# Fitting a nanobody to the helical face of an HPt domain

How do you grip a surface that is greasy in the middle and charged around the edge? The target is an HPt domain-containing protein from an unclassified Duganella, and the site is a helical face where leucines and aromatic rings lie among arginines, a lysine and small serines and glycines. A binder has to cover the nonpolar part without burying a charge that has no partner.

The target sequence, which may be one domain of the full protein: MATPVDPAFHDRLQVLRDKYAASVPERMAAIRDALVLCQGSLIPSHIEQLHHALHSVAGSAGSFGLAPLGDEARRIEQMVRGVLEAGAPWFGIEAAIHTLLQWADKDFGAGKIAAHD

The starting binder, a nanobody of 121 residues: QVQLVESGGGLVQAGGSLRLSCAASGRTLDDRIIGWFRQAPGKEREFVAVVASILGMTDYAHSVKGRFTISRDNAKNTVYLQMNSLKPEDTAVYYCAVILSVDVSGVSAYWGQGTQVTVSS

Folding the sequences together gives this model.
């Protein structure tokens, strides 16, 4: 699947990755704001907003070279979907989001994006 | 697995226009980075245009900026390249690609089989 590409395109991918990484604080803020709505009132429309914010990161981050961020967002998204679609308990979701937010703040506040184990 | 099929190529006179299509099947293009590339005889494949919809961004090779426009239609799972003011130097096989992942060792992508564009003077 890996193929050689124009070196100029490789440079453009680096620019896109950097811009995506710079948008991560705003994407994390959207997740946090949706969580706050859920904490205020745990209703389907608030849970849907949280799901949407998580889904956006889960579906995009890998294409920009941030697979660990995307993978963790996907995991939490699945938990939220369980609440919406299967009546699963809300248990553990707030803690998982707080962990994600803390982790993202650490890495994306430093300027350079690094993969985490 | 994704299959990409380009279409819309052909023979056109300089100054003319063509619209290329890249239809994806097998699964959706979602929020992935999508690009158009071209390869003229005896040359390496070169970047033409890219769209990163999640960022609201497009970008173009200098040689085509202002003449070509990349866009996508999520409902049709299709990416387009509108090519205006075509020049003989735009003659090439045009390929679309879906960027799956990027790491320090390189880029993983699916490529289409290509569509020929020939611009006569």
């Amino acid at each position: 699947m890996a193929t050689p590409v124009d070196p100029a395109f490789h440079d453009r991918l680096q620019v896109l990755r950097d811009k995506y990484a710079a948008s991560v604080p705003e994407r994390m803020a959207a997740i946090r704001d949706a969580l706050v709505l859920c904490q205020g009132s745990l209703i389907p429309s608030h849970i849907e907003q949280l799901h949407h914010a998580l889904h956006s990161v889960a579906g995009s981050a890998g294409s920009f070279g941030l697979a660990p961020l995307g993978d963790e967002a996907r995991r939490i998204e699945q938990m939220v979907r369980g609440v919406l679609e299967a009546g699963a308990p809300w248990f553990g979701i707030e803690a998982a989001i707080h962990t994600l937010l803390q982790w993202a703040d650490k890495d994306f506040g430093a300027g350079k994006i690094a993969a985490h184990d | 697995q994704v299959q990409l099929v380009e279409s819309g190529g052909g023979l056109v006179q300089a100054g003319g226009s063509l619209r290329l299509s890249c239809a994806a099947s097998g699964r959706t293009l979602d929020d992935r980075i999508i690009g158009w590339f071209r390869q003229a005889p005896g040359k390496e494949r070169e970047f033409v245009a890219v769209v990163a919809s999640i960022l609201g961004m497009t970008d173009y090779a200098h040689s085509v900026k202002g003449r070509f426009t990349i866009s996508r239609d999520n409902a049709k799972n299709t990416v387009y390249l509108q090519m205006n003011s075509l020049k003989p130097e735009d003659t090439a096989v045009y390929y679309c690609a879906v960027i799956l992942s990027v790491d320090v060792s390189g880029v993983s992508a699916y490529w289409g089989q290509g569509t020929q564009v020939t611009v006569s003077s």

Every structure here is computed, and every effect on binding is a model's judgment of the interface, not a measurement. Residues are numbered sequentially along each chain, not by an antibody scheme.

In the starting model, the binder's CDR2 loop lays A52, I54 and L55 over a patch formed by the target's L16, Y20 and F64. The binder's framework residues F37 and F47 meet target F9, and its D59 forms a salt bridge with target R12. This design is the first running best, and each round makes substitutions in whichever design then holds that place.

1. Scoring A52Y/Y110H suggests poorer binding to the target. The binder's A52 rests its methyl group against target L16 and F64, while Y110, in CDR3, has no steady contact. The variant cannot be placed on the target with confidence, so its contacts are unknown. A tyrosine ring may simply need more room than the alanine leaves.

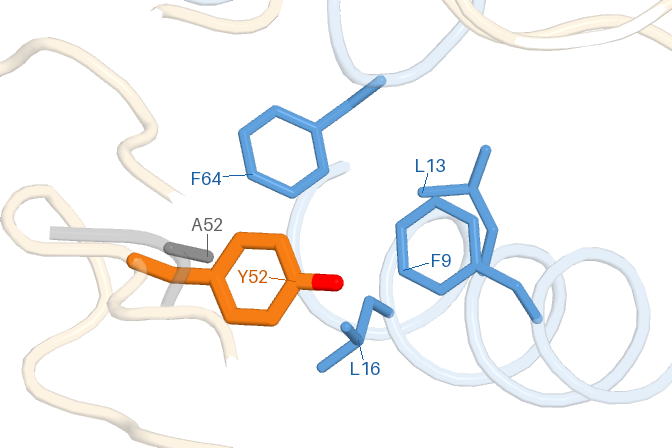
A52Y beside target F9, L13, L16 and F64, with the old side chain in gray, the new one in orange and target residues in blue. Throughout, dashed lines are the polar contacts of just the one model drawn; a bond that most other predictions lack is treated as absent in the text.

2. The binder with L55Y/I99V is predicted to be a much weaker hit than the running best. Its original L55 touches target L16, K19, Y20 and F64, and in CDR3, I99 leans on target F9 and hydrogen bonds to S63 through its backbone. No reliable binding mode emerges. Both substitutions reshape a nonpolar contact, and either could be responsible.

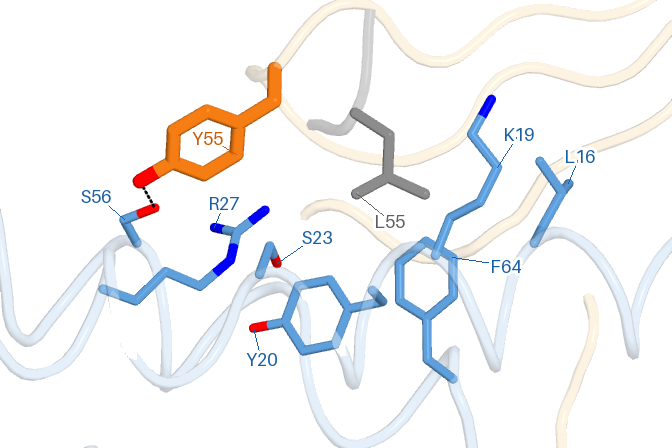
L55Y with target L16, K19, Y20 and F64.

3. Introduced into this binder, A52P/L55F is a large predicted setback for binding. Both original residues share the target's L16 and F64, and the model is unsure where the variant sits. Proline restricts the backbone and phenylalanine replaces a branched side chain with a flat ring, so together they may spoil the fit of CDR2.

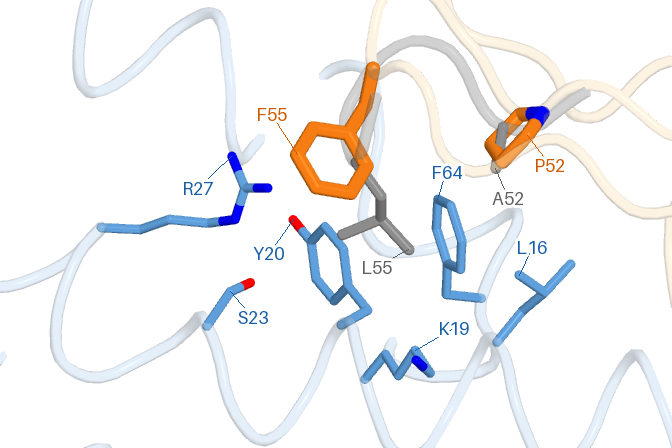
L55F and A52P, laid onto the earlier design's pose, near target L16, K19, Y20 and F64.

4. Here's my read on I54L/L55Y: probably a loss in predicted affinity. The binder's I54 normally fits against target Y20, S60 and F64, right beside L55. The new pose is too uncertain to read contacts from. Leucine only moves isoleucine's branch point, but it arrives with tyrosine at 55, so its own effect is hidden.

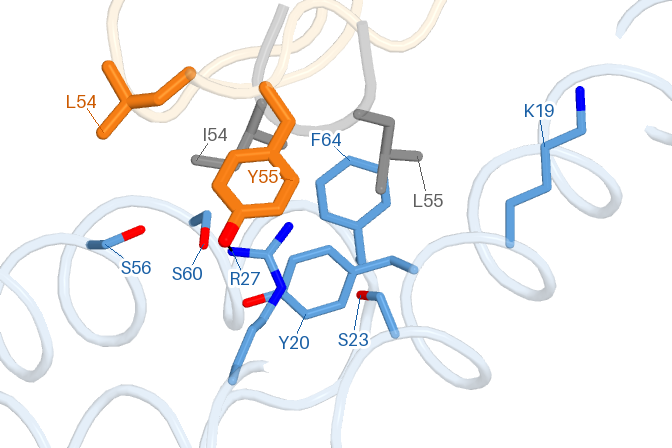
L55Y and I54L near target K19, Y20, S60 and F64.

5. The interaction made by the D31S/A109I variant is predicted to keep roughly the strength of the running best. In CDR1, serine retains the aspartate's contact with target S60 and adds G59, while I109 gives up alanine's faint touch on target M1. The binder's V102 gains a backbone hydrogen bond with target G62, but its W111 loses a hydrogen bond to target T3, and its R27 comes near the like-charged target R74. These shifts may cancel, and the starting design stays.

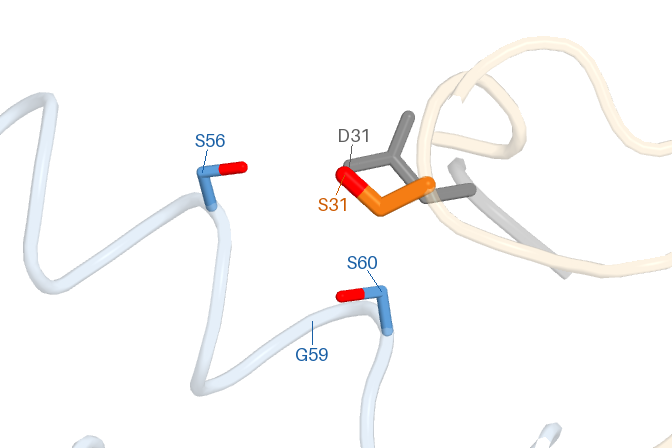
D31S next to target S56, G59 and S60.

6. Scoring A52S/S101G/A109L points to poorer binding. Of the three original binder residues, only A52 has firm contacts, with target L16 and F64; S101 has no steady partner and A109 just brushes M1. The variant finds no dependable pose. A hydroxyl may be unwelcome in the tight, nonpolar spot at 52, though glycine could also loosen CDR3.

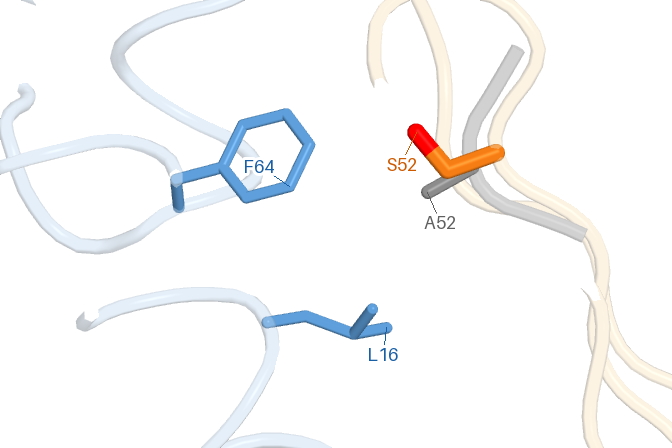
A52S against target L16 and F64.

7. The binder with S101V/G106N/S108V is predicted to be a stronger hit than the running best. Where serine had no steady contact, V101 lies against target L13, R17 and F64 and forms backbone-to-backbone hydrogen bonds with S63 and G65. N106 has no steady partner and V108 only grazes target T3. The binder's I99 also reaches target L13, while W111 stops packing against T3. Valine is nonpolar and favors an extended backbone, which makes 101 the likeliest source of the gain, although it is not tested alone. All three substitutions carry forward.

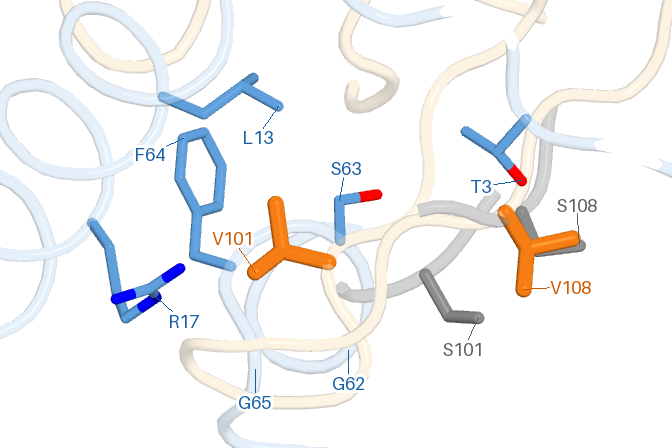
S101V and S108V with target T3, L13, R17, S63, F64 and G65.

8. Introduced into the new running best, L55G/V107I/V108I is a major predicted setback. Glycine removes the side chain that spans target L16, K19, Y20 and F64. The other substitutions enlarge V107, which sits on target V5, H10 and L13, and V108 at the fringe. With no trustworthy pose to inspect, I can only infer that the hole at 55 matters most.

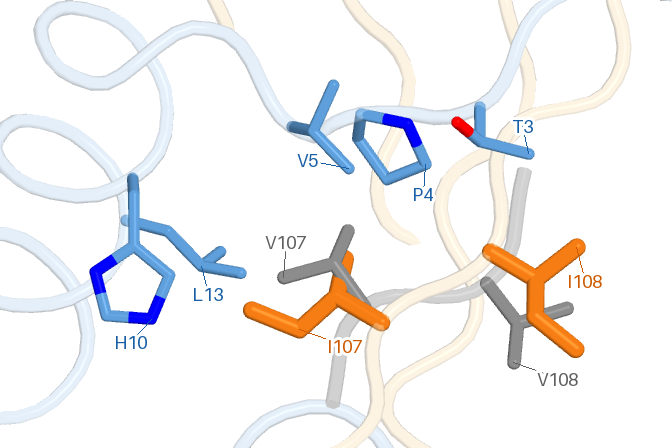
V107I and V108I near target T3, V5, H10 and L13.

9. Here's my read on D31F/M57E: probably a gain in predicted affinity. The binder's D31 touches only target S60, whereas F31 spreads across H55, S56, G59 and S60, where glycine and serines leave room for a ring to lie close to the helix. In CDR2, E57 keeps methionine's contacts with target L16 and K19 and adds a salt bridge to that lysine. The binder's V101 loses contact with target R17. Either substitution could supply the gain, and both join the running best.

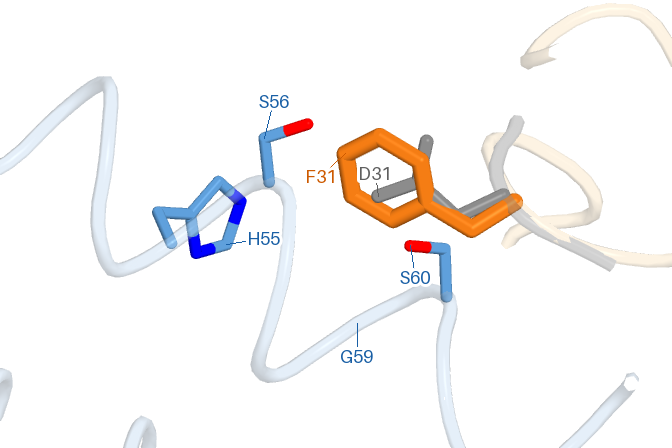
D31F against target H55, S56, G59 and S60.

10. The interaction made by the I54F/L100T variant is predicted to lose a great deal of strength against the running best. The binder's I54 now touches target Y20, R27, S60 and F64, with a backbone hydrogen bond to R27. F54 loses both links to R27, and in CDR3, T100 barely reaches the target S63 that leucine rested on. Binder A52 also lets go of target L16 and F64, and I33 of S63, despite added contacts at V101 and V102. The ring may be propping CDR2 away from the surface.

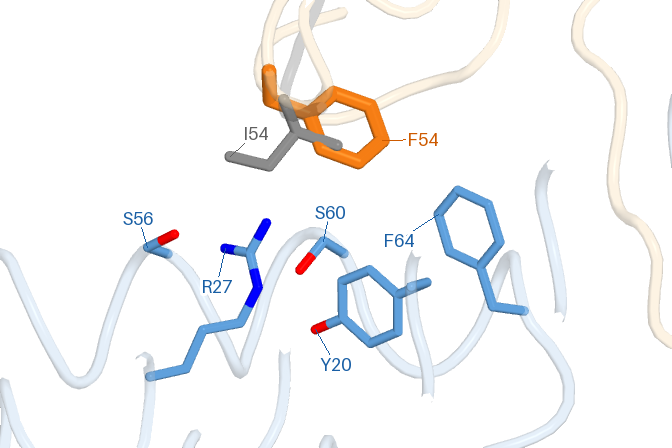
I54F among target Y20, R27, S60 and F64.

11. Scoring I54W/L100Y suggests far poorer binding. W54 keeps only target S60 and F64, losing Y20 and R27, while Y100 still rests on S63. Once more, the binder's A52 parts from target L16 and F64. Two different rings at 54 now accompany the same loss next door, which suggests that bulk here unseats the loop.

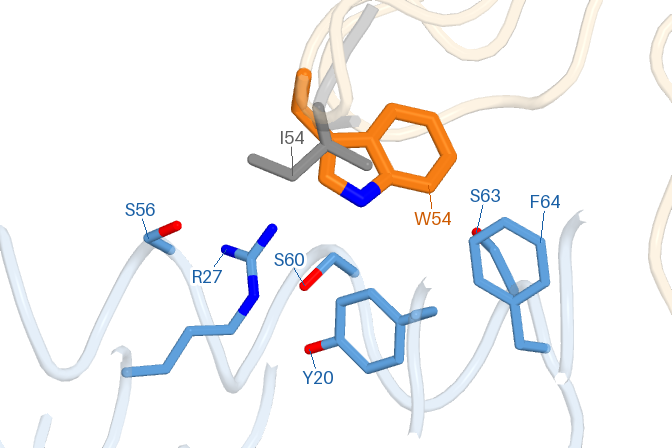
I54W among target Y20, R27, S60 and F64.

12. The binder with L55G/D59S/L100S is predicted to be a far weaker hit than the running best. These substitutions remove the leucine on the target's central patch, the acid paired with target R12 and the leucine against target S63. The model cannot settle on a pose, and with three contacts stripped at once, the cost cannot be divided among them.

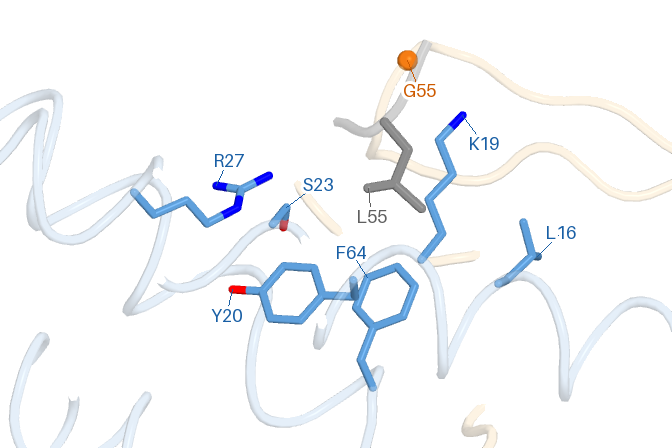
L55G with target L16, K19, Y20 and F64.

13. Introduced into this binder, F31D/V104G/V107S is a predicted setback for binding. Aspartate at 31 shrinks the ring's footprint back to target S60 alone. In CDR3, G104 trades faint contacts with target Q14 and R17 for one with H10, and S107 loses valine's hold on H10 and L13. The binder's V101 picks up target R17 and N106 picks up L13, evidently without compensating. The result fits a useful role for F31, but does not isolate it.

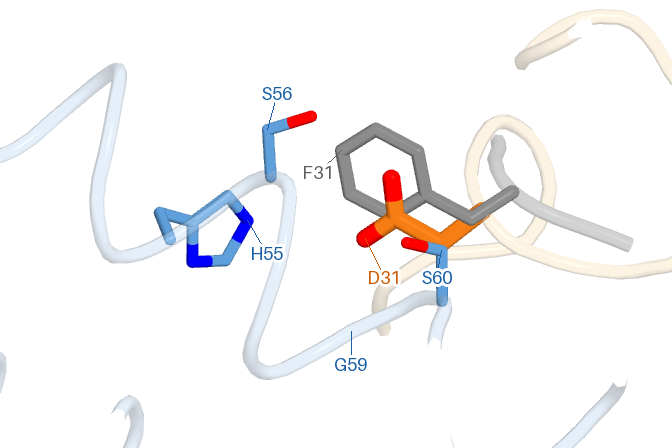
F31D beside target H55, S56, G59 and S60.

14. Here's my read on I34V/V107S: probably higher affinity, by the model's estimate. Binder position 34, in CDR1, has no steady target contact before or after. S107 exchanges valine's packing on target H10 and L13 for light touches on T3 and L13. The binder's V104 gains a backbone hydrogen bond to target H10, and its I33 loses target S63. These contacts do not clearly explain the gain, though the loops may settle differently. Both substitutions carry forward, and V107S now looks an unlikely culprit in round 13.

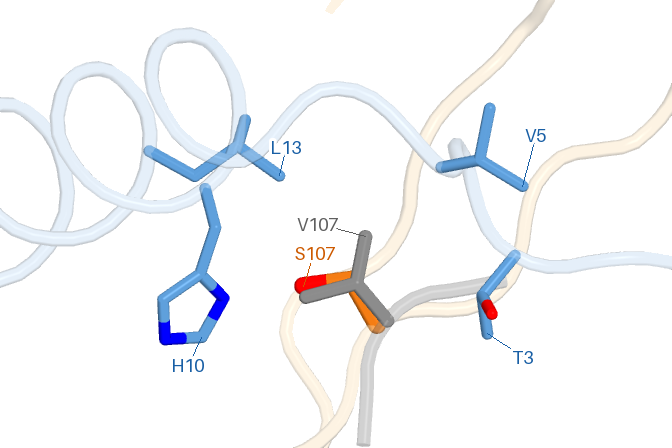
V107S near target T3, V5, H10 and L13.

15. The interaction made by the L55Y/Y110D variant is expected to lose much of the running best's strength. Y55 hydrogen bonds to target S23 and the backbone of Y20, but abandons L16, and D110 drops a faint contact with target M1. Other binder residues slip too: A52 loses target F64, I54 its hydrogen bond to R27, and I33 trades L13 for S63. The new polar bonds, and some added packing between binder D59 and target R12, apparently cannot pay for the disturbed fit.

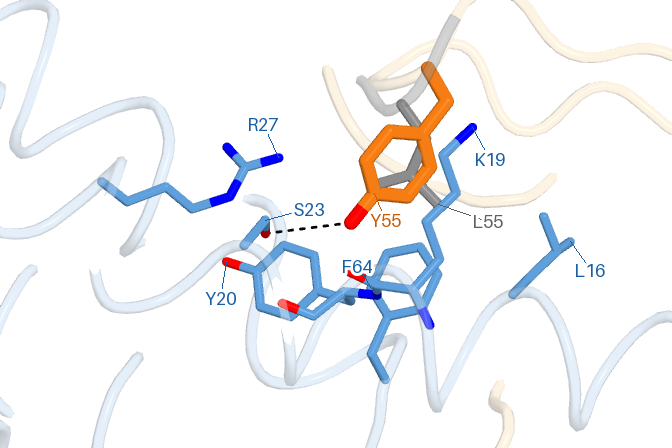
L55Y with target L16, K19, Y20, S23 and F64.

16. Scoring L100V/V104G suggests essentially unchanged binding. V100 only skims target G62 and S63, where leucine packed against S63, and G104 keeps a light touch on target H10 without the backbone hydrogen bond. Neither contact seems essential, which strengthens the case against the rings at 54 in rounds 10 and 11, and against F31D in round 13. The running best stays.

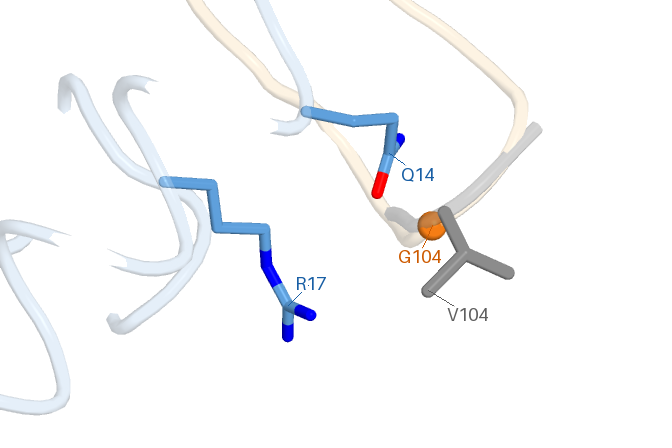
V104G near target Q14 and R17.

17. The binder with F31L/L55F/Y110F is predicted to be a much weaker hit than the running best. L31 covers the same target residues as phenylalanine but lacks the backbone hydrogen bond to S63 that F31 now makes. F55 loses target L16, as tyrosine did, and F110 meets target A2. Despite some new packing elsewhere, binder A52 again loses target F64, I54 loses its hydrogen bond to R27, and E57 leaves L16. The repeated pattern suggests that a ring at 55 fits this patch less well than leucine.

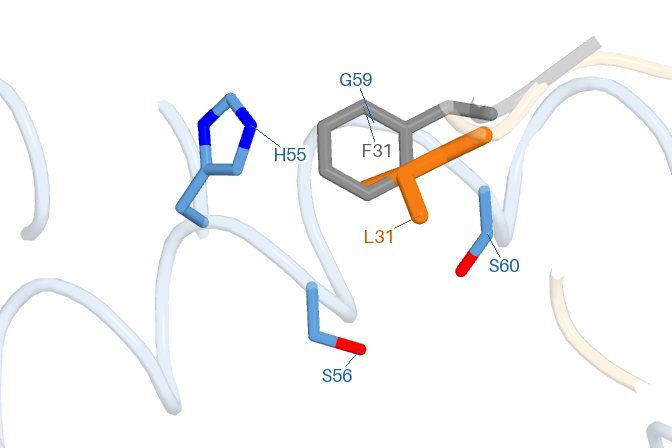
F31L against target H55, S56, G59 and S60.

18. Introduced into this binder, D59R/S105K/V108P is a predicted step back for binding. R59 gives up the salt bridge with target R12 and puts a positive charge near target K19. K105 adds a backbone hydrogen bond to target H10, and P108 only brushes M1 and A2. Other contacts shuffle, with binder I33 losing target L13, V50 losing F9, and F31 its hydrogen bond to S63. The charge reversal is the most plausible cause, since it turns attraction into repulsion.

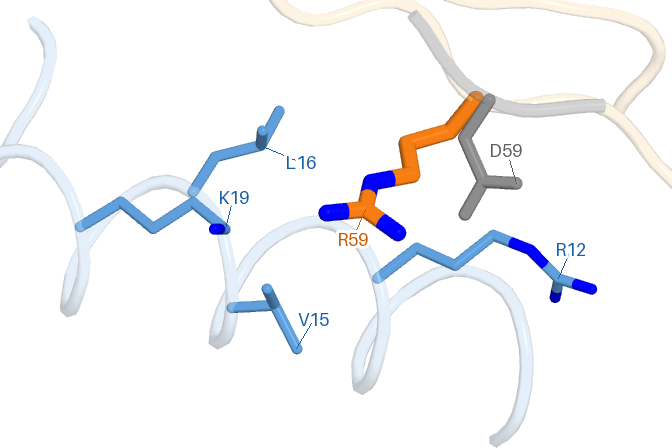
D59R near target R12, L16 and K19.

The best design overall comes from round 14 and carries D31F/I34V/M57E/S101V/G106N/V107S/S108V. Its interface is modelled with confidence, and it is predicted to bind far better than the starting nanobody.

Its sequence: QVQLVESGGGLVQAGGSLRLSCAASGRTLDFRIVGWFRQAPGKEREFVAVVASILGETDYAHSVKGRFTISRDNAKNTVYLQMNSLKPEDTAVYYCAVILVVDVSNSVAYWGQGTQVTVSS

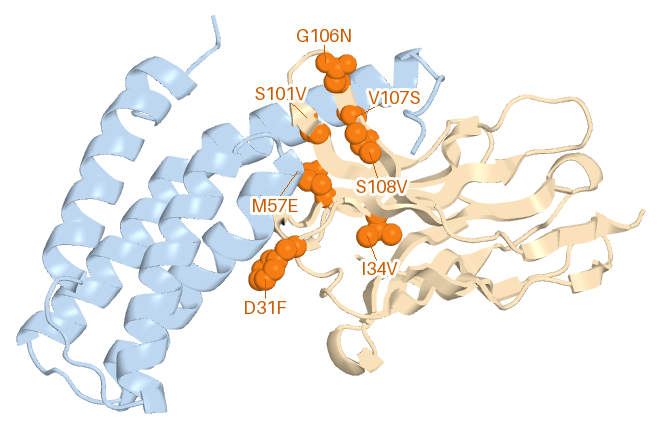
The final complex, with the target in pale blue, the binder in pale orange and the side chains that differ from the start as orange spheres.

So what does this target want? The predictions favor compact, nonpolar side chains over its L16, Y20 and F64: alanine at binder position 52, isoleucine at 54 and leucine at 55. Every variant that alters one of these fares worse, though always with other substitutions alongside. The binder's I33, F37, F47, V50 and I99 extend the nonpolar cover across target F9 and L13, and are present in every improved design.

Around that center, the predictions favor valine at binder 101, packed on target F64 with its backbone paired to S63 and G65, and phenylalanine at binder 31, lying over target H55, S56, G59 and S60. They also favor acids at binder 57 and 59, facing target K19 and R12. Binder positions 100 and 104 appear to tolerate trimming, and serine serves at 107. What they argue against is a ring at 52, 54 or 55, a gap at 55, and a positive charge at 59 facing the target's basic rim.